# Designing a minibinder against the sigma factor RpoE

The target is RpoE (sigma24) from Burkholderiaceae, a sigma subunit that directs RNA polymerase to promoters. The site is a mostly helical surface near its N terminus, where acidic and hydrophobic side chains mingle.

Target sequence: MATDQELSDFLASVERRAFKQAVFAVRDDDAALDIVQDAMIKLAEKYGDKGAAELAPLFQRILQNTIHDWFRRQKVRNTWVSLFSSLRDDRDGDDNDLLETLEAQAGSESAESSADKVERAQVMHIIEQEIQRLPTRQREAFLMRYWEDMDVAETAAVMGCSEGSVKTHCSRATHTLAQALRARGVRL

The binder has 90 residues and meets the site with its third and fourth helices.

Starting sequence: SPARLFERLEREFGDDTRELRRLRREFERIVERPEDVDRAEFLRAARRLARFLFRRIYRLGDRDPVARAAREGYDFVRRMTVSFVRRRRR

Predicted structure:
Amino acid sequence: MATDQELSDFLASVERRAFKQAVFAVRDDDAALDIVQDAMIKLAEKYGDKGAAELAPLFQRILQNTIHDWFRRQKVRNTWVSLFSSLRDDRDGDDNDLLETLEAQAGSESAESSADKVERAQVMHIIEQEIQRLPTRQREAFLMRYWEDMDVAETAAVMGCSEGSVKTHCSRATHTLAQALRARGVRL
Amino acid sequence: SPARLFERLEREFGDDTRELRRLRREFERIVERPEDVDRAEFLRAARRLARFLFRRIYRLGDRDPVARAAREGYDFVRRMTVSFVRRRRR
Repeated sequence: MATDQELSDFLASVERRAFKQAVFAVRDDDAALDIVQDAMIKLAEKYGDKGAAELAPLFQRILQNTIHDWFRRQKVRNTWVSLFSSLRDDRDGDDNDLLETLEAQAGSESAESSADKVERAQVMHIIEQEIQRLPTRQREAFLMRYWEDMDVAETAAVMGCSEGSVKTHCSRATHTLAQALRARGVRL
Repeated sequence: SPARLFERLEREFGDDTRELRRLRREFERIVERPEDVDRAEFLRAARRLARFLFRRIYRLGDRDPVARAAREGYDFVRRMTVSFVRRRRR
């Protein structure tokens, strides 16, 4: 597990390059700095217990996804559609109802009433809360696979476990999220 | 100490210190009592100060005394931010 000092030293070693990558993509110094800071915070907050060898590939993935999310915030509706499409592409069975429900909530913008917007925001808030309540290994696998768009092999390497374990963690995370949404009255 | 660091920064910034002093005061309050500040307030203050300092690093080049002082300040803000978010994750 990386210490606070090791993590800070790693971030110091990549900040200038990360800033150059971000500014090249978004052409706005302030946005680029925000992107680098968001990526740094995400690494420290959610993945800070990884060993030093794991930090570089993980940070680079987080940075690229943060840049991508910045562009999606310019067209807000597409961020959730991309995530849910990724979840559908990787599903292996019984969790289809959750994925279909999440995709439907994200994709309803064109005909959406004010009441529909409030409902979608409430569902997304519930999902975010329940992700934070997942067991650590399940949350890590789920976020790497579906928030960070890492494949199973990349995720397994970072987590230090088998690809089979990654799939199991993700399946359990998806099942737990579906149960939590049903318990809160979200129709699936 | 944070006070000595920011005194050096203000000296190097010279006449361009008004915004730095405002940002410094806000961030020092937060760093002194991090348990009294929620996550959003901490990160907002840290982002403001970091952005101000990084503009000087980026725009002035490595050899400028203001840029070097600003880099020390930015490194401090990064360390405090990393420490803050790691403690609250638990």

Structures and binding effects alike come from a computational model, and nothing here is measured. Each step mutates the template, meaning the best design so far.

## Helix 3 and the end of helix 4

Step 1 changes arginine 51 to asparagine and serine 83 to valine. Arg51, on helix 3, lies against target Asp30 and Leu33 and pairs with Asp34; Ser83, on helix 4, grazes target Asp4. Predicted binding is unchanged, and the template stays. Asn51 hydrogen-bonds to Asp34, perhaps standing in for the salt bridge, while Val83 rests on Asp4.

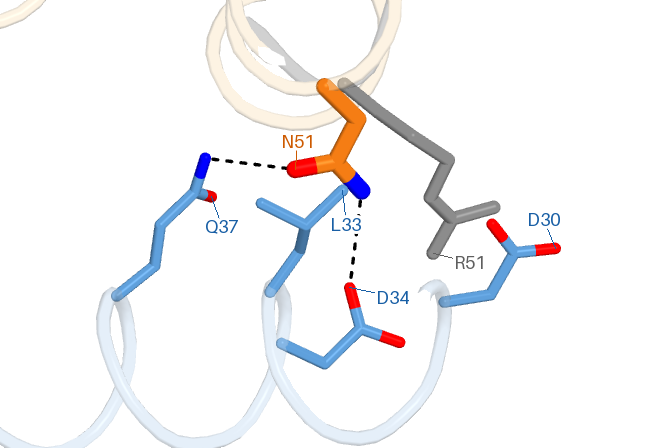
Arginine 51 (gray) to asparagine (orange), with target Asp30, Leu33, Asp34 and Gln37 in blue. Each close-up shows one of several predicted models, with close polar atoms joined by dashes; the discussion ignores those that don't recur across predictions.

Step 2 mutates arginine 39 to tryptophan, leucine 43 to isoleucine and threonine 81 to valine. Arg39 forms a salt bridge with target Glu45, and the other two contact target Ile41. The variant underperforms badly in silico. Trp39 meets Glu45 without a charge to offer, Ile43 still reaches Ile41, and Val81 hardly does. A poorer fit around Ile41 may contribute, but no mutation is isolated.

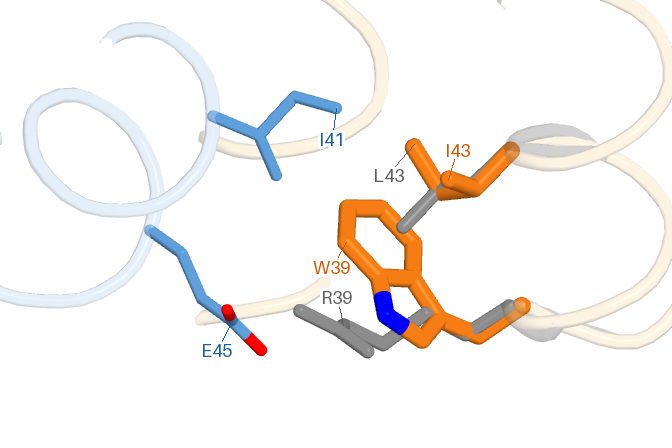
Arginine 39 to tryptophan and leucine 43 to isoleucine near target Ile41 and Glu45, with the old binder overlaid on the new pose.

Step 3 takes arginine 55 to phenylalanine, serine 83 to proline and arginine 86 to valine. Arg55 pairs with target Asp30 and Ser83 skims target Asp4, while Arg86 bridges to Asp4 and hydrogen-bonds to the target backbone at Ala2, Thr3 and Gly48. Predicted binding is sharply reduced, and the binder cannot be placed reliably. Proline, lacking a backbone amide hydrogen, may disrupt helix 4.

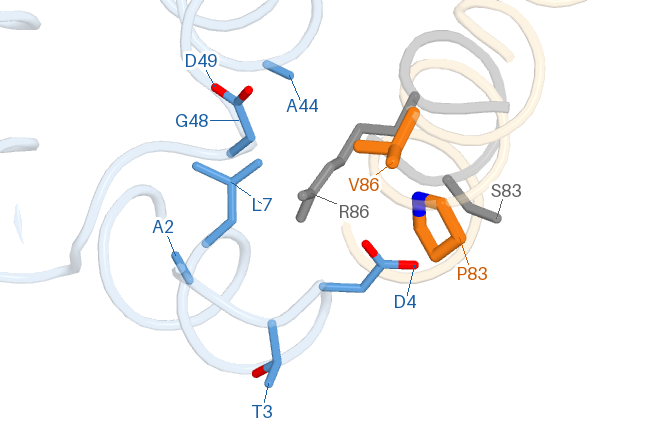
Arginine 86 to valine and serine 83 to proline, with target residues including Ala2, Thr3, Asp4 and Gly48.

## The middle of helix 4

Step 4 changes tyrosine 74 to leucine and valine 82 to alanine. The original side chains lie on target Glu15 and Leu7, respectively. This design comes out far behind in the prediction. There is no dependable pose to inspect, though shrinking both residues plausibly leaves the helix underpacked.

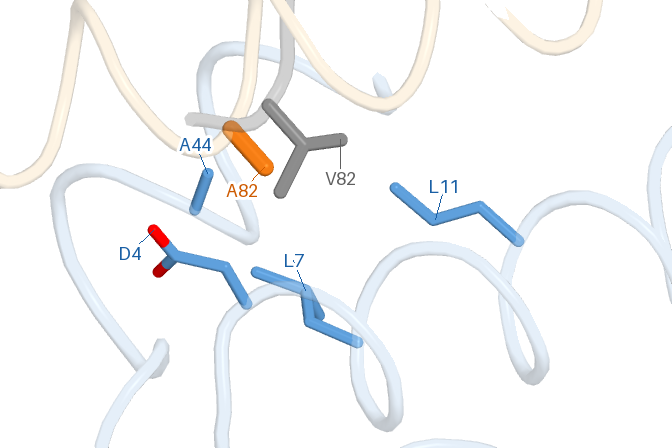
Valine 82 to alanine, with target Asp4, Leu7, Leu11 and Ala44.

Step 5 mutates arginine 39 to lysine and tyrosine 74 to tryptophan, altering the partners of target Glu45 and Glu15. Predicted binding is reduced, so the starting design remains the template. Lys39 keeps the salt bridge, and Trp74 hydrogen-bonds to Glu15 and reaches target Leu33. Binder Arg86 slips off target Leu7, but the contacts do not clearly explain the loss.

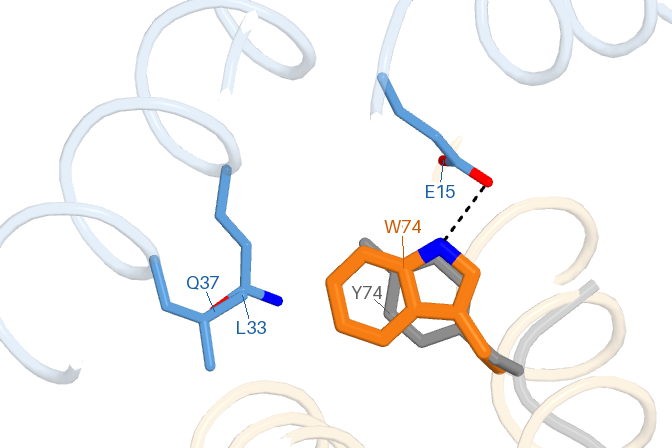
Tyrosine 74 to tryptophan beside target Glu15, Leu33 and Gln37.

## Around target Phe19 and Arg16

Step 6 takes arginine 47 to lysine and arginine 55 to phenylalanine. Arg47 pairs with target Asp34 and Asp38, and Arg55 with target Asp30. The variant outperforms the template in silico and replaces it. Lys47 keeps both salt bridges and lies along target Gln37 and Ile41, while Phe55 settles against target Phe19, Asp29 and Leu33. Covering that hydrophobic patch probably helps, although either mutation could be responsible. The result also suggests that Phe55 is not the problem in step 3.

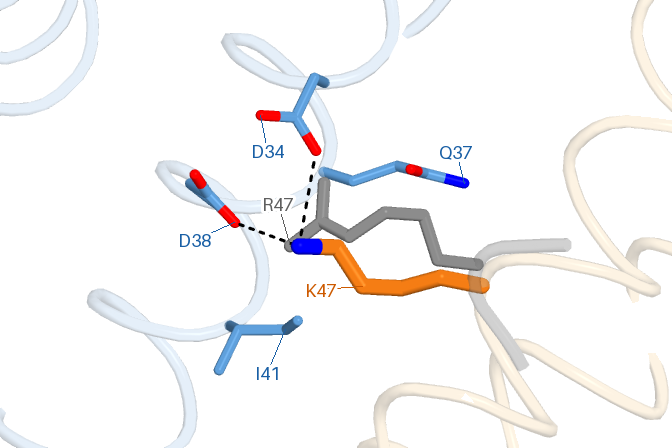
Arginine 47 to lysine among target Asp34, Gln37, Asp38 and Ile41.

Step 7 changes arginine 71 to lysine and methionine 80 to leucine. Arg71 pairs with target Glu15 but sits near the like-charged target Arg16; Met80 has no lasting contact. The prediction is level, and neither mutation is kept. Neither new residue engages the target steadily, so losing an attraction and a repulsion together may cancel out.

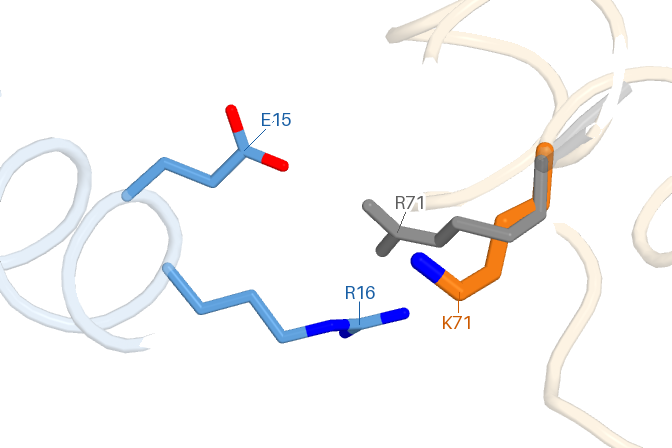
Arginine 71 to lysine, with target Glu15 and Arg16.

Step 8 mutates isoleucine 57 to glutamate, arginine 79 to aspartate and arginine 89 to histidine. Ile57 has no stable partner, Arg79 brushes target Gln5 and Ser8, and Arg89 leans on target Glu45. The design comes out ahead in the prediction and becomes the template. Glu57 takes over the salt bridge to target Arg16 from binder Asp62, Asp79 hydrogen-bonds to Ser8 in place of binder Arg78, and His89 bonds to the Glu45 backbone. Better-placed polar partners on this arginine-rich binder are a likely reason, but the credit cannot be divided.

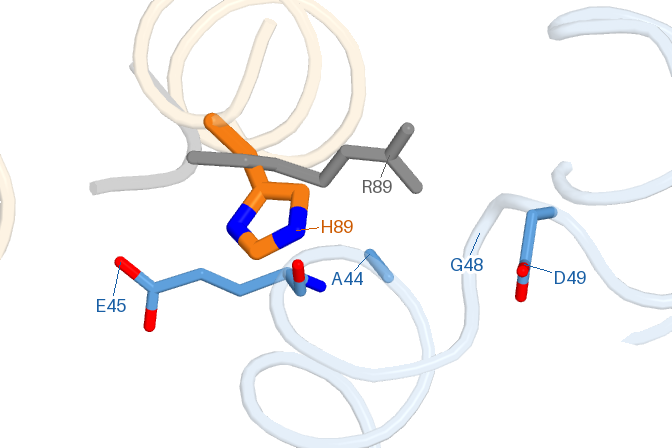
Arginine 89 to histidine near target Ala44, Glu45, Gly48 and Asp49.

## The rim and centre of the interface

Step 9 takes threonine 17 to proline, arginine 39 to glutamate and arginine 86 to valine. Thr17, on helix 2, makes no steady contact; the arginines pair with target Glu45 and Asp4, respectively. Predicted binding is essentially unchanged, and the template stands. Yet Glu39 now faces a like charge, and Val86 trades its polar network for contact with target Ala44 and Tyr47. Both arginines therefore seem dispensable, which shifts suspicion to the other mutations in steps 2, 3 and 5.

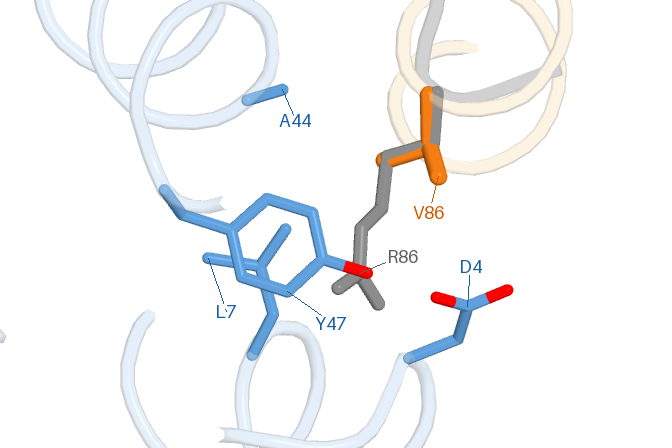
Arginine 86 to valine near target Asp4, Leu7, Ala44 and Tyr47, with the old binder overlaid on the new pose.

Step 10 changes alanine 50 to valine and phenylalanine 54 to leucine, both on helix 3. Ala50 just reaches target Gln37, and Phe54 nestles among target Arg16, Phe19 and Leu33. The variant underperforms heavily in silico and yields no trustworthy pose. Leucine may fail to fill the ring's space, or the branched valine may crowd the interface.

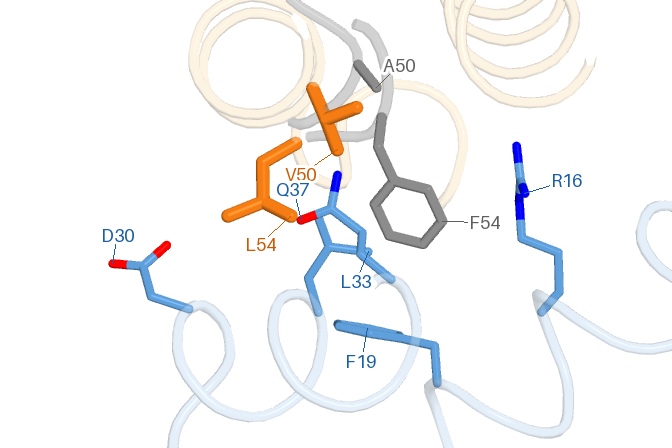
Phenylalanine 54 to leucine and alanine 50 to valine, overlaid on the earlier pose, with target Arg16, Phe19, Leu33 and Gln37.

Step 11 mutates tyrosine 74 to phenylalanine, arginine 78 to methionine and valine 85 to glutamine. Tyr74 hydrogen-bonds to target Glu15, Arg78 forms a salt bridge with it, and Val85 sits on target Ala44 and Glu45. The design comes out behind in the prediction. Both polar links to Glu15 vanish, Met78 contacts target Gln37 and Met40, and Gln85 shifts to target Ile41. The cost may come from losing both links at once, or from losing valine's compact fit.

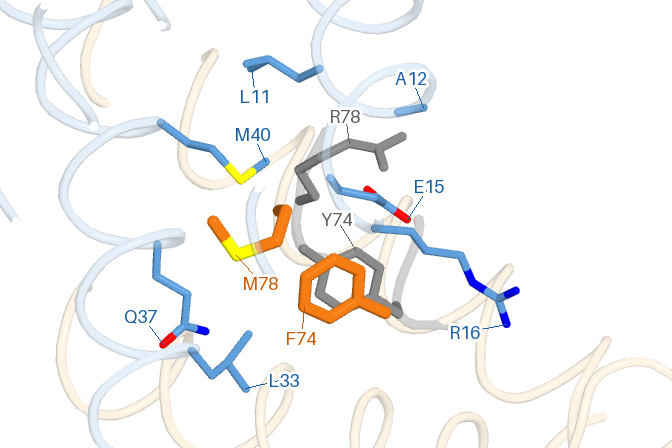
Arginine 78 to methionine and tyrosine 74 to phenylalanine, with target residues including Glu15, Leu33, Gln37 and Met40.

Step 12 takes phenylalanine 54 to methionine and arginine 78 to histidine. Phe54 covers target Phe19 and Leu33, while Arg78 spans target Ala12, Glu15 and Met40. Predicted binding is greatly reduced, leaving the pose uncertain. Together with step 10, this points to a need for the ring at position 54, although neither step changes it alone.

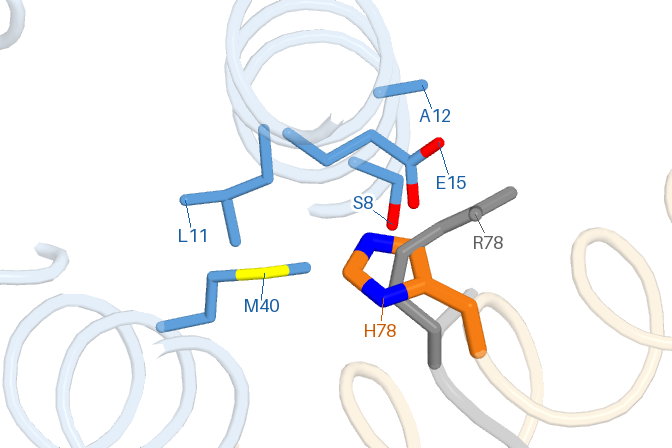
Arginine 78 to histidine, with target Ser8, Leu11, Ala12, Glu15 and Met40.

## Near the target's N terminus

Step 13 changes arginine 39 to histidine, arginine 51 to proline and arginine 86 to threonine. On the target, Arg39 pairs with Glu45, Arg51 with Asp30 and Asp34, and Arg86 with Asp4. In silico, the variant underperforms. All those salt bridges go, although Thr86 hydrogen-bonds to Asp4. Since each position tolerates another substitution, proline distorting helix 3 is the likeliest cause.

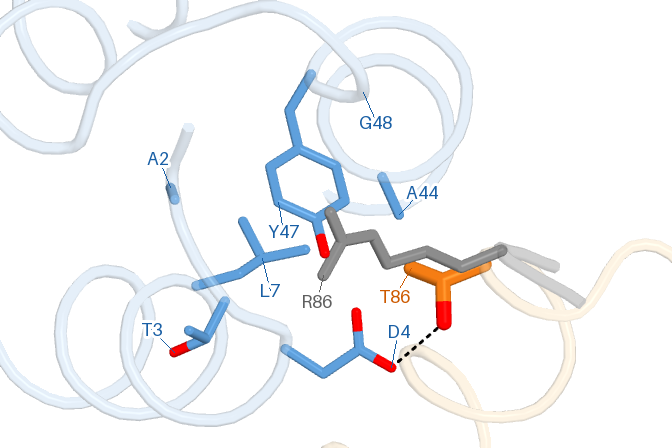
Arginine 86 to threonine, with target residues including Asp4, Leu7 and Ala44.

Step 14 mutates arginine 51 to tryptophan, valine 85 to histidine and arginine 86 to tyrosine. Arg51 bridges target Asp30 and Asp34, Val85 rests on target Ala44 and Glu45, and Arg86 holds the target's N terminus. The prediction puts this design far behind, with no reliable placement. Bulky rings may simply not fit at position 51 or 85.

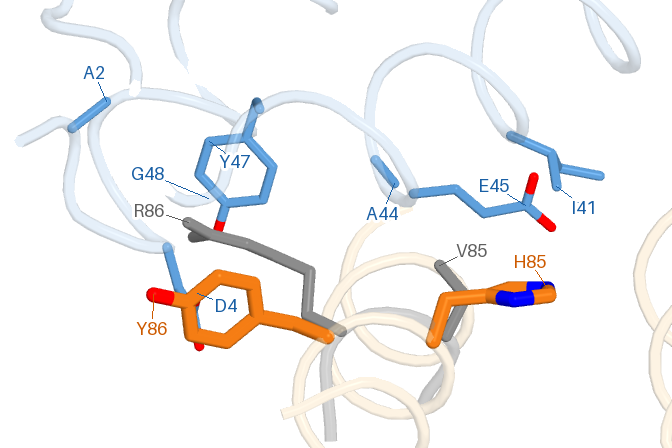
Arginine 86 to tyrosine and valine 85 to histidine, with target residues including Asp4, Ile41, Ala44 and Glu45.

Step 15 takes arginine 78 to methionine and arginine 86 to tyrosine, replacing the salt-bridge partners of target Glu15 and Asp4. Predicted binding is about the same, and the template is retained. Met78 touches target Gln37, while Tyr86 bonds to the backbone of target Ala2 and lies against Asp4 and Gly48. Binder Ser83 also gains a hydrogen bond to Asp4. Both mutations appear tolerable, which implicates their companions in steps 11 and 14.

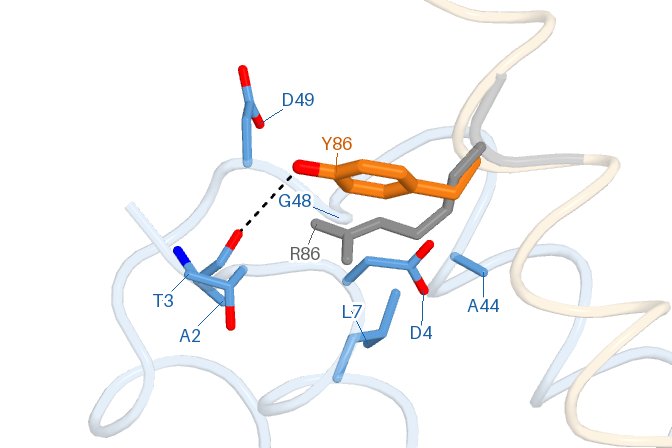
Arginine 86 to tyrosine near target Ala2, Asp4 and Gly48, with the old binder overlaid on the new pose.

## The whole interface

The best design comes from step 8 and carries Lys47, Phe55, Glu57, Asp79 and His89. It outperforms the starting design in silico, and its interface is predicted with confidence.

Final sequence: SPARLFERLEREFGDDTRELRRLRREFERIVERPEDVDRAEFLRAAKRLARFLFFREYRLGDRDPVARAAREGYDFVRDMTVSFVRRRHR

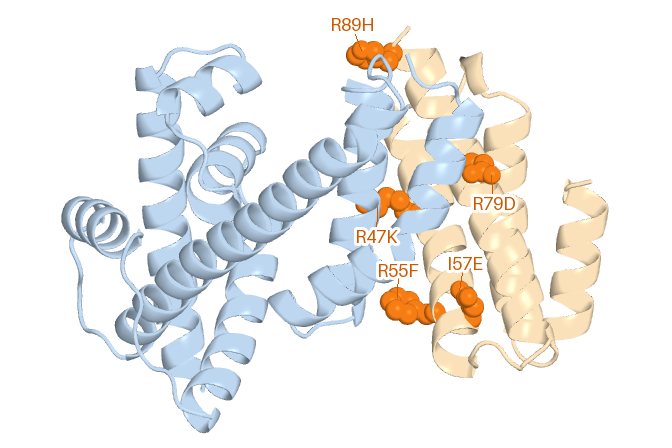
The final complex, with the target pale blue, the binder pale orange and side chains that differ from the start as orange spheres.

On helix 3, the predictions favor aromatic rings at positions 54 and 55 over target Phe19 and Leu33. Around them they favor matched charges: lysine at 47 for target Asp34 and Asp38, and glutamate at 57 for target Arg16. On helix 4, they favor Tyr74 against target Glu15, compact valines at 82 and 85 over target Leu7 and Ala44, and hydrogen-bonding residues at 79 and 89. Binder Leu43 and Thr81 seem best left in place around target Ile41.

Positions 39, 71, 78 and 86 can give up their salt bridges at little predicted cost. The changes to avoid are proline within either contact helix, loss of the ring at 54, and larger polar residues at 85. Because every step combines mutations, these preferences remain inferences.